# Reshaping a nanobody against an Agrococcus plasmid stabilization protein

The target, a plasmid stabilization protein from Agrococcus: MTLSDWSEHPAARAELLAAADRLPIDVASMLIDAAERAVEDVLAHPDAWPALSTAETNATIRRRTIRPFRMGVVYVVADQRVRVLAYAHERREPGYWASRIEDST

The starting nanobody: QVQLQESGGGLVQPGGSLRLSCAASGDFNEDILVGWYRQAPGHQRELVAVKIDDGDASYTESVKGRFTISRDNARKMVYLQMNSLKPEDTAVYYCNAMRFVYEDGGLGAEDYWGQGTQVTVSS

Predicted complex (target, then binder):
């Protein structure tokens, strides 16, 4: 299944921009491009990426890695639409994005 | 911890070629972003090329089509092939490795630098 309809939680956008701001400008550009490609991978294959364990919801939350930046696109699929909840560093507290699921229903 | 040592600099005529090498040791792997920077006298250090292991590379505009960054992870080597050299390419060239870490609640980076190798392009 390939999807093209998607949205991005404002807090996820803020996280990506904050991460980019910590990097030299050419490396920051590479992070932004890698995040965009990861979202494209998600849209092309929404069910292909590992599911995360969560007690907060019935929805299946998945993560697509953004290498080499040790970050990932955290997303949910609802109504044939990809909703990006976070650009999460691998060492962030698991599930910190959980309140964003309700915001983006 | 990553240690880097450059070699391959020297004197070359305009239009000539050089291949810079960077030997890495320590925690060097495919998750390290590698790059080459250069600094000419009286100028700030500038990016020349950066590369992710997956084949993505970015170059400063003045070297596109002339320089190629590559890496050999098995041998822990980074290379810069420099063709069609111009006098304005004269600089000290530095190998760089960037390891991404988590610090202060966000993405951080640790930079590792070599000593530099002089490239002089002179007629």

The site on the target combines a hydrophobic helical face (Ala19, Leu23, Val27, Met30) with a loop carrying Pro68 and Phe69. Around them lie His89 and several arginines. Residues are numbered sequentially along each chain, not by an antibody scheme. All structures and effects on binding are computed estimates, untested by experiment.

Each mutant is built on and compared with the working design, the best so far.

## 1. What does Y102W do in CDR3?

The mutant ranks about level with the start and is set aside. Tryptophan's larger ring system lies against the same target residues as tyrosine: His89, Arg91 and Arg92.

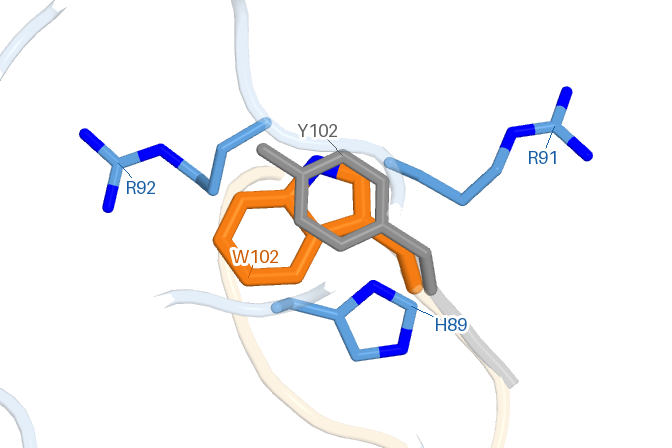
Y102W, with the old side chain gray, the new one orange, and target His89, Arg91 and Arg92 blue. Here and below, any dashes link polar atoms that lie close in one sampled model; a bond that most other predictions lack is treated as absent in the text.

## 2. How does G106N fare in CDR3?

It ranks lower. Gly106 only grazes target Arg22, and the mutant cannot be placed reliably. The loop may need glycine's flexibility or small size.

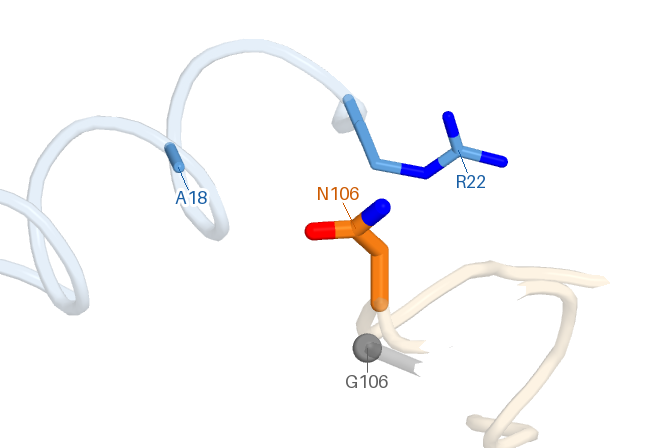
G106N with target Ala18 and Arg22.

## 3. What follows from D56L in CDR2?

This substitution is expected to help and joins the working design. Asp56 forms a salt bridge with target Arg37, whereas leucine rests against Met30, Ala34 and Arg37. Nonpolar packing may be worth more here than a charge pair that competes with water.

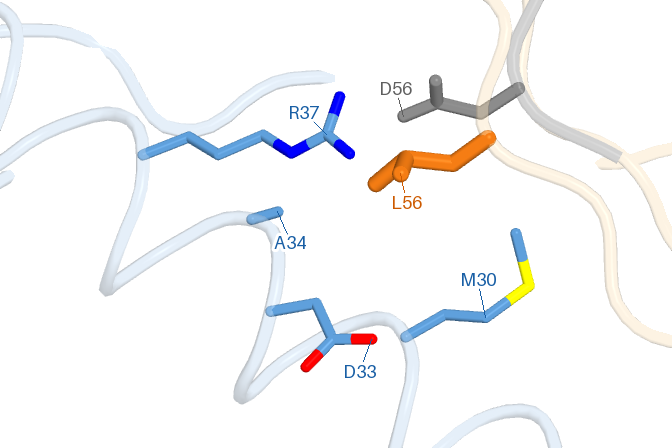
D56L with target Met30, Ala34 and Arg37.

## 4. What if E30L in CDR1 accompanies Y102P?

The mutant ranks far lower. Glu30 only brushes target Pro68, and Leu30 gains a backbone hydrogen bond to Arg70. However, Pro102 keeps only target Arg91 of tyrosine's partners, and the binder shifts, separating its Leu56 from target Ala34 and Arg37. Proline may distort CDR3, though neither substitution is tested alone.

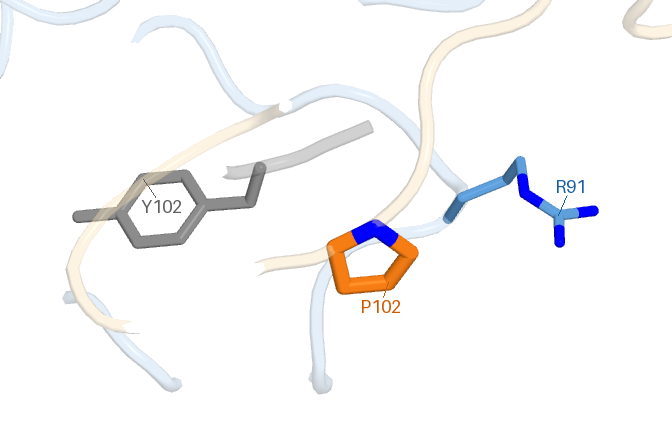
Y102P with target Arg91, the old binder laid onto the new pose.

## 5. How do L33F in CDR1 and Y102R combine?

Together they are expected to hurt. The binder shifts, and its residue 33 moves from target Val27 to Leu23. Arg102 trades tyrosine's packing for contact with target Glu93 and a hydrogen bond to Arg91's backbone. Either substitution could be responsible.

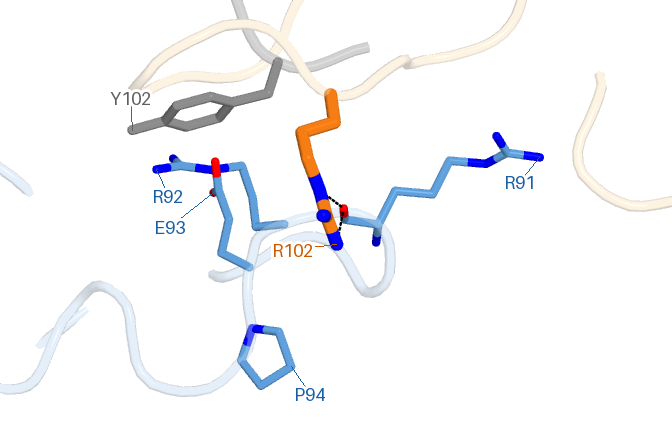
Y102R with target Arg91, Arg92 and Glu93, the old binder laid onto the new pose.

## 6. What does F100K do in CDR3?

It ranks far lower. Phe100 nestles among target Leu23, Val27, Pro68 and Phe69, while the lysine mutant has no dependable pose. A charge probably suits this oily patch poorly.

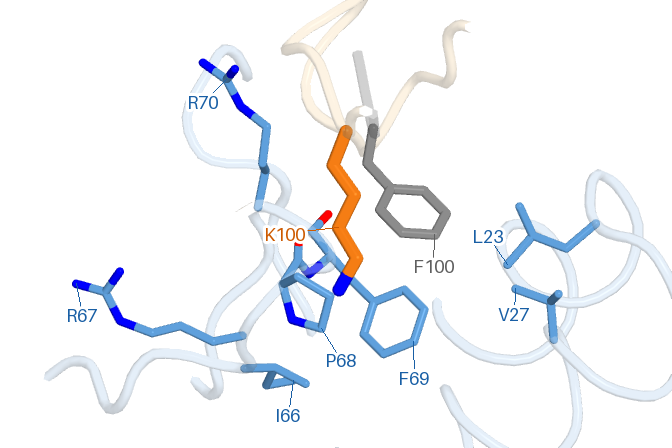
F100K laid onto the earlier design's pose, with target Leu23, Val27, Pro68 and Phe69.

## 7. What comes of L56I with G106E?

The pair is expected to hurt considerably. Ile56 keeps target Met30 and Ala34 but loses Arg37. Glu106 forms a salt bridge with target Arg22, while binder Glu103 loses its backbone hydrogen bond to that residue. Replacing glycine may again be costly, but the two effects cannot be separated.

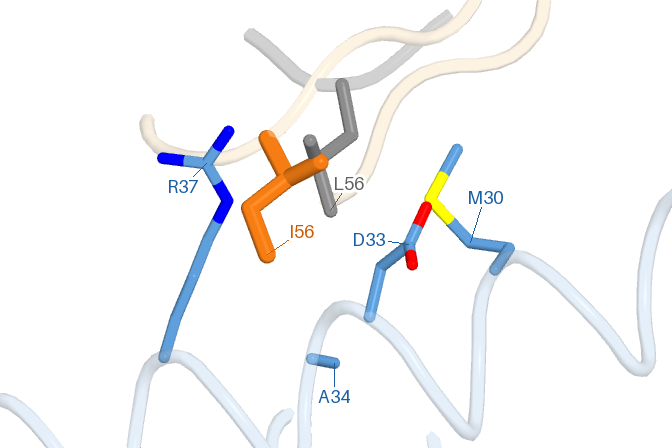
L56I with target Met30, Ala34 and Arg37.

## 8. How does L107Y fare in CDR3?

The mutant ranks higher and becomes the working design. Tyrosine keeps leucine's contacts with target Ala19 and Leu23, reaches Met71 and His89, and hydrogen-bonds to Phe69's backbone. It also makes a backbone hydrogen bond to target Arg22. A ring with a polar tip seems to fill this spot better, outweighing some packing lost elsewhere.

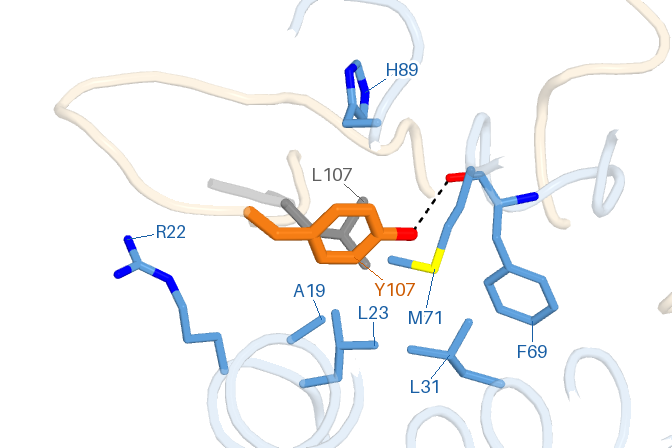
L107Y with target Ala19, Leu23, Phe69, Met71 and His89.

## 9. What happens with L33Y and G108R?

This mutant ranks lower. Tyr33 adds target Phe69 to leucine's partners, Val27 and Pro68, while CDR3 position 108 makes no lasting contact before or after. The contacts do not explain the drop.

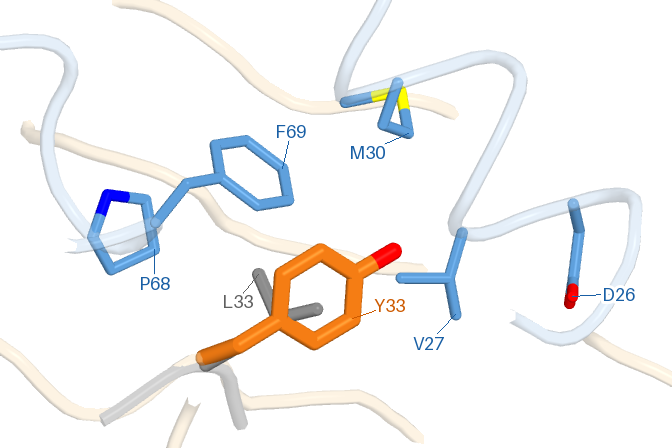
L33Y with target Val27, Pro68 and Phe69.

## 10. What does I52F do in CDR2?

It is expected to hurt. The ring retains target Met30 and adds Phe69, but binder Glu30 loses its packing and salt bridge with target Arg67. The extra bulk may disturb neighboring CDR1.

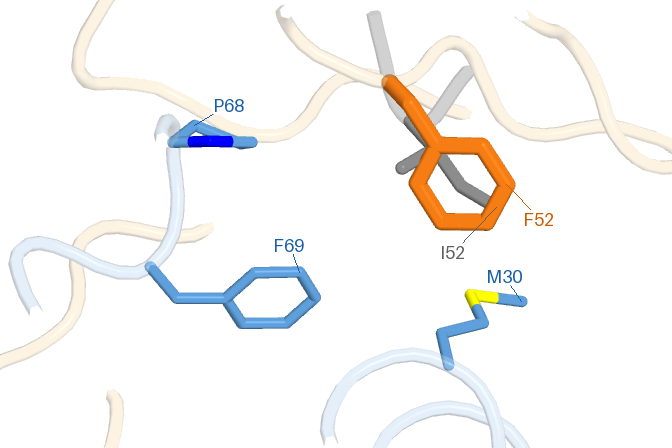
I52F with target Met30, Pro68 and Phe69.

## 11. How does F100Y compare?

It ranks far lower. Tyr100 hydrogen-bonds to the backbone of target Ala19 and reaches Met71, leaving Val27 and Pro68. Phenylalanine's backbone hydrogen bonds disappear, and binder Tyr107 loses its hold on target Leu23 and Phe69. The hydroxyl apparently draws the ring into space that Tyr107 uses.

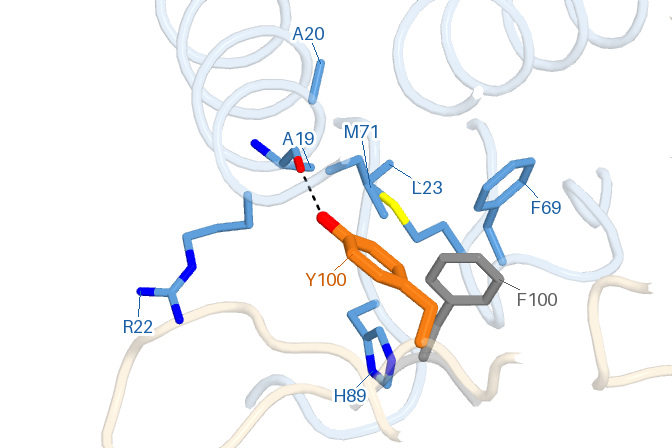
F100Y with target Ala19, Leu23, Phe69 and Met71.

## 12. What follows from I52A?

The ranking hardly moves, and Ile52 stays. Alanine touches target Pro68 instead of Met30, which binder Leu33 picks up, perhaps compensating for the smaller side chain.

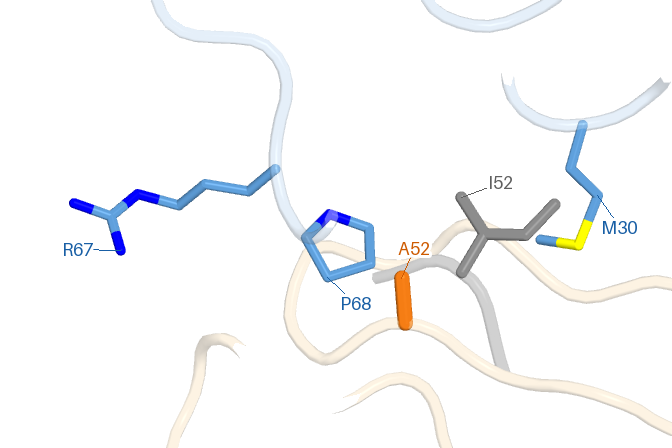
I52A with target Met30, Arg67 and Pro68.

## 13. How do R99N and Y107M combine in CDR3?

They are expected to hurt greatly. Asn99 replaces a like-charge encounter with target Arg70 by a hydrogen bond, but binder Phe100 loses its backbone bond there. Met107 gives up target Leu23, His89 and the bond to Phe69. Losing tyrosine is a plausible cause, though not an isolated one.

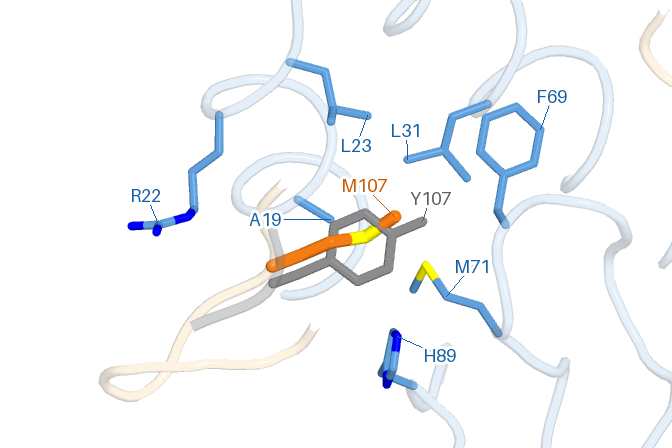
Y107M with target Ala19, Leu23, Phe69, Met71 and His89.

## 14. What does R99K do?

It ranks about the same and is not kept. Lysine, like arginine, holds a positive charge near target Arg70.

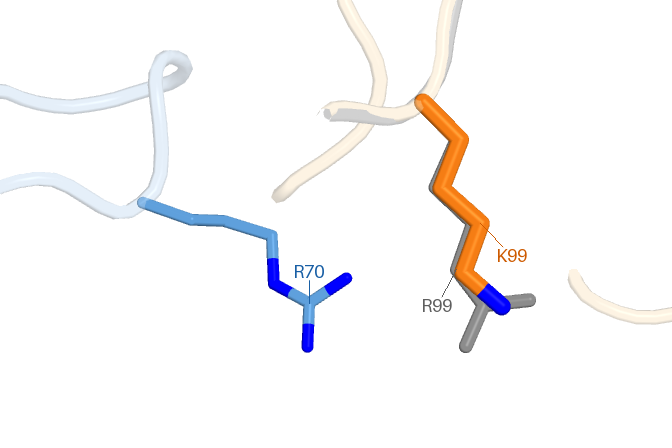
R99K with target Arg70.

## 15. What about R99G?

Little change is expected, so the working design stands. Glycine removes the charge near target Arg70 and makes no steady contact, suggesting that any repulsion costs little.

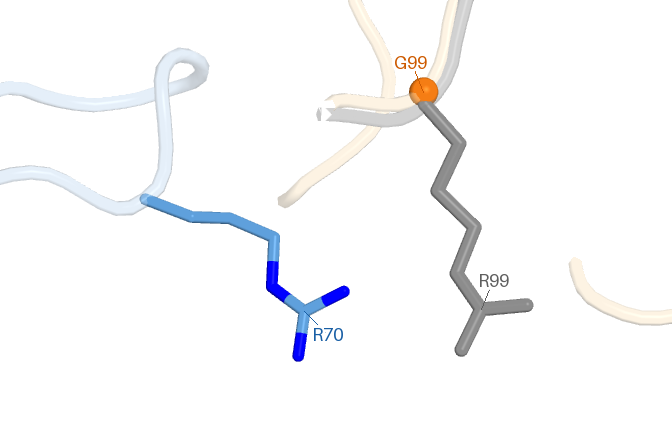
R99G with target Arg70.

## 16. How does D31W fare in CDR1?

The mutant ranks far lower. Asp31, although close to target Glu90, pairs with Arg67 and lies against Arg70. With tryptophan, the binder's placement becomes uncertain. A small acid probably suits these arginines better than a bulky ring.

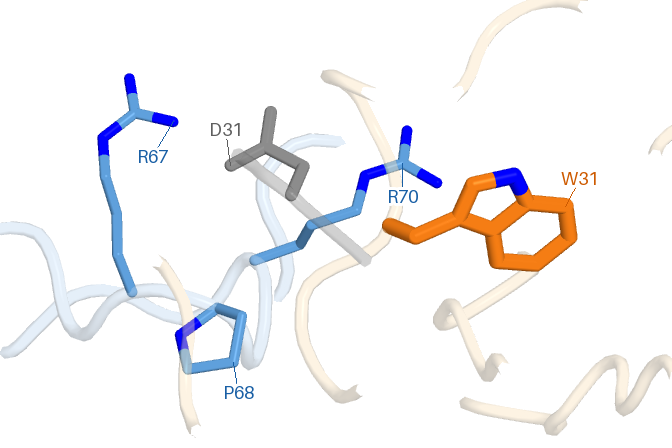
D31W laid onto the earlier design's pose, with target Arg67, Pro68 and Arg70.

## 17. What comes of Y102F with Y107L?

The combination ranks lower. Phe102 keeps target His89 and Arg92 and adds Arg91, but loses the hydrogen bond to Arg92. Leu107 surrenders target Met71, His89 and the bond to Phe69. Undoing the earlier gain at 107 probably contributes.

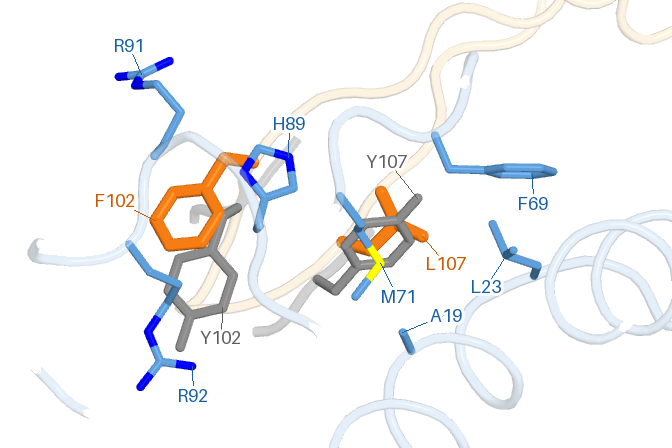
Y107L and Y102F with target Leu23, Phe69, Met71, His89 and Arg92.

## 18. What happens with R99S and Y102W?

The pair is expected to help, and both enter the working design. Ser99 removes the positive charge beside target Arg70, scarcely touching it. Trp102 covers target His89 and Arg92 without tyrosine's hydrogen bond. Neither Y102W nor charge removal by R99G helps alone in earlier mutants, so the credit stays with the pair, and the contacts offer no clear reason.

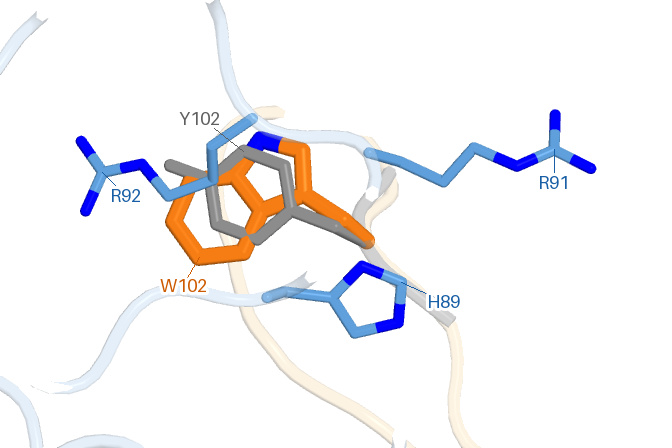
Y102W with target His89, Arg91 and Arg92.

## 19. What does F100L do?

It ranks lower. Leucine keeps target Leu23 but leaves Val27, Pro68 and Phe69 for Ala19, Met71 and His89. As with F100Y, binder Tyr107 loses target Leu23 and its bond to Phe69, again suggesting competition for space.

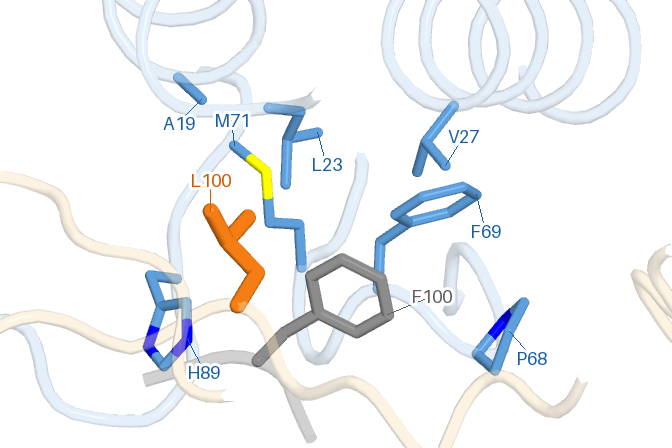
F100L with target Ala19, Leu23, Val27, Pro68, Phe69 and Met71.

## The final design and what the target wants

The best design carries D56L, R99S, Y102W and L107Y. It ranks far higher than the start, and its interface is modeled with confidence.

Its sequence: QVQLQESGGGLVQPGGSLRLSCAASGDFNEDILVGWYRQAPGHQRELVAVKIDDGLASYTESVKGRFTISRDNARKMVYLQMNSLKPEDTAVYYCNAMSFVWEDGGYGAEDYWGQGTQVTVSS

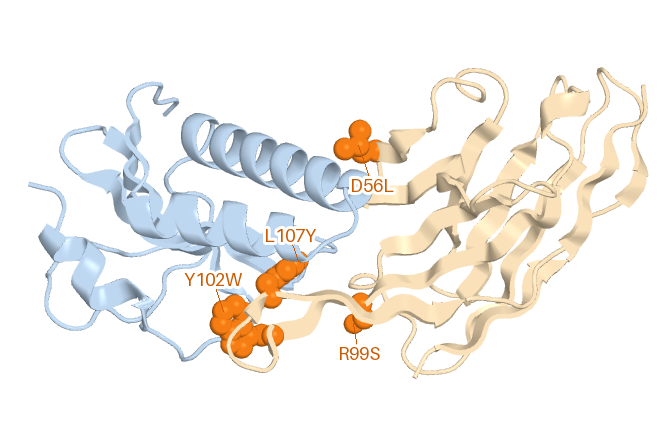
The final complex, with the target pale blue, the binder pale orange, and side chains that differ from the start as orange spheres.

The predictions favor an aromatic CDR3. Phe100 spans target Leu23, Val27, Pro68 and Phe69, and outranks lysine, tyrosine and leucine. Tyr107 covers target Ala19, Leu23, Met71 and His89 while bonding to Phe69's backbone. Position 102 appears to want an aromatic ring against target His89 and Arg92, with tryptophan doing best alongside binder Ser99.

Around this core, the models prefer leucine at binder position 56 against target Arg37, aspartate at 31 beside target Arg67, and glycine at 106. Binder positions 52 and 99 tolerate smaller side chains.

The predictions argue against a charge at 100 and bulky rings at 31 or 52. Rings at 33 and proline or arginine at 102 also look unfavorable, although these appear only in paired substitutions. A new contact is not enough to improve predicted binding, especially when it displaces those that neighboring residues already make.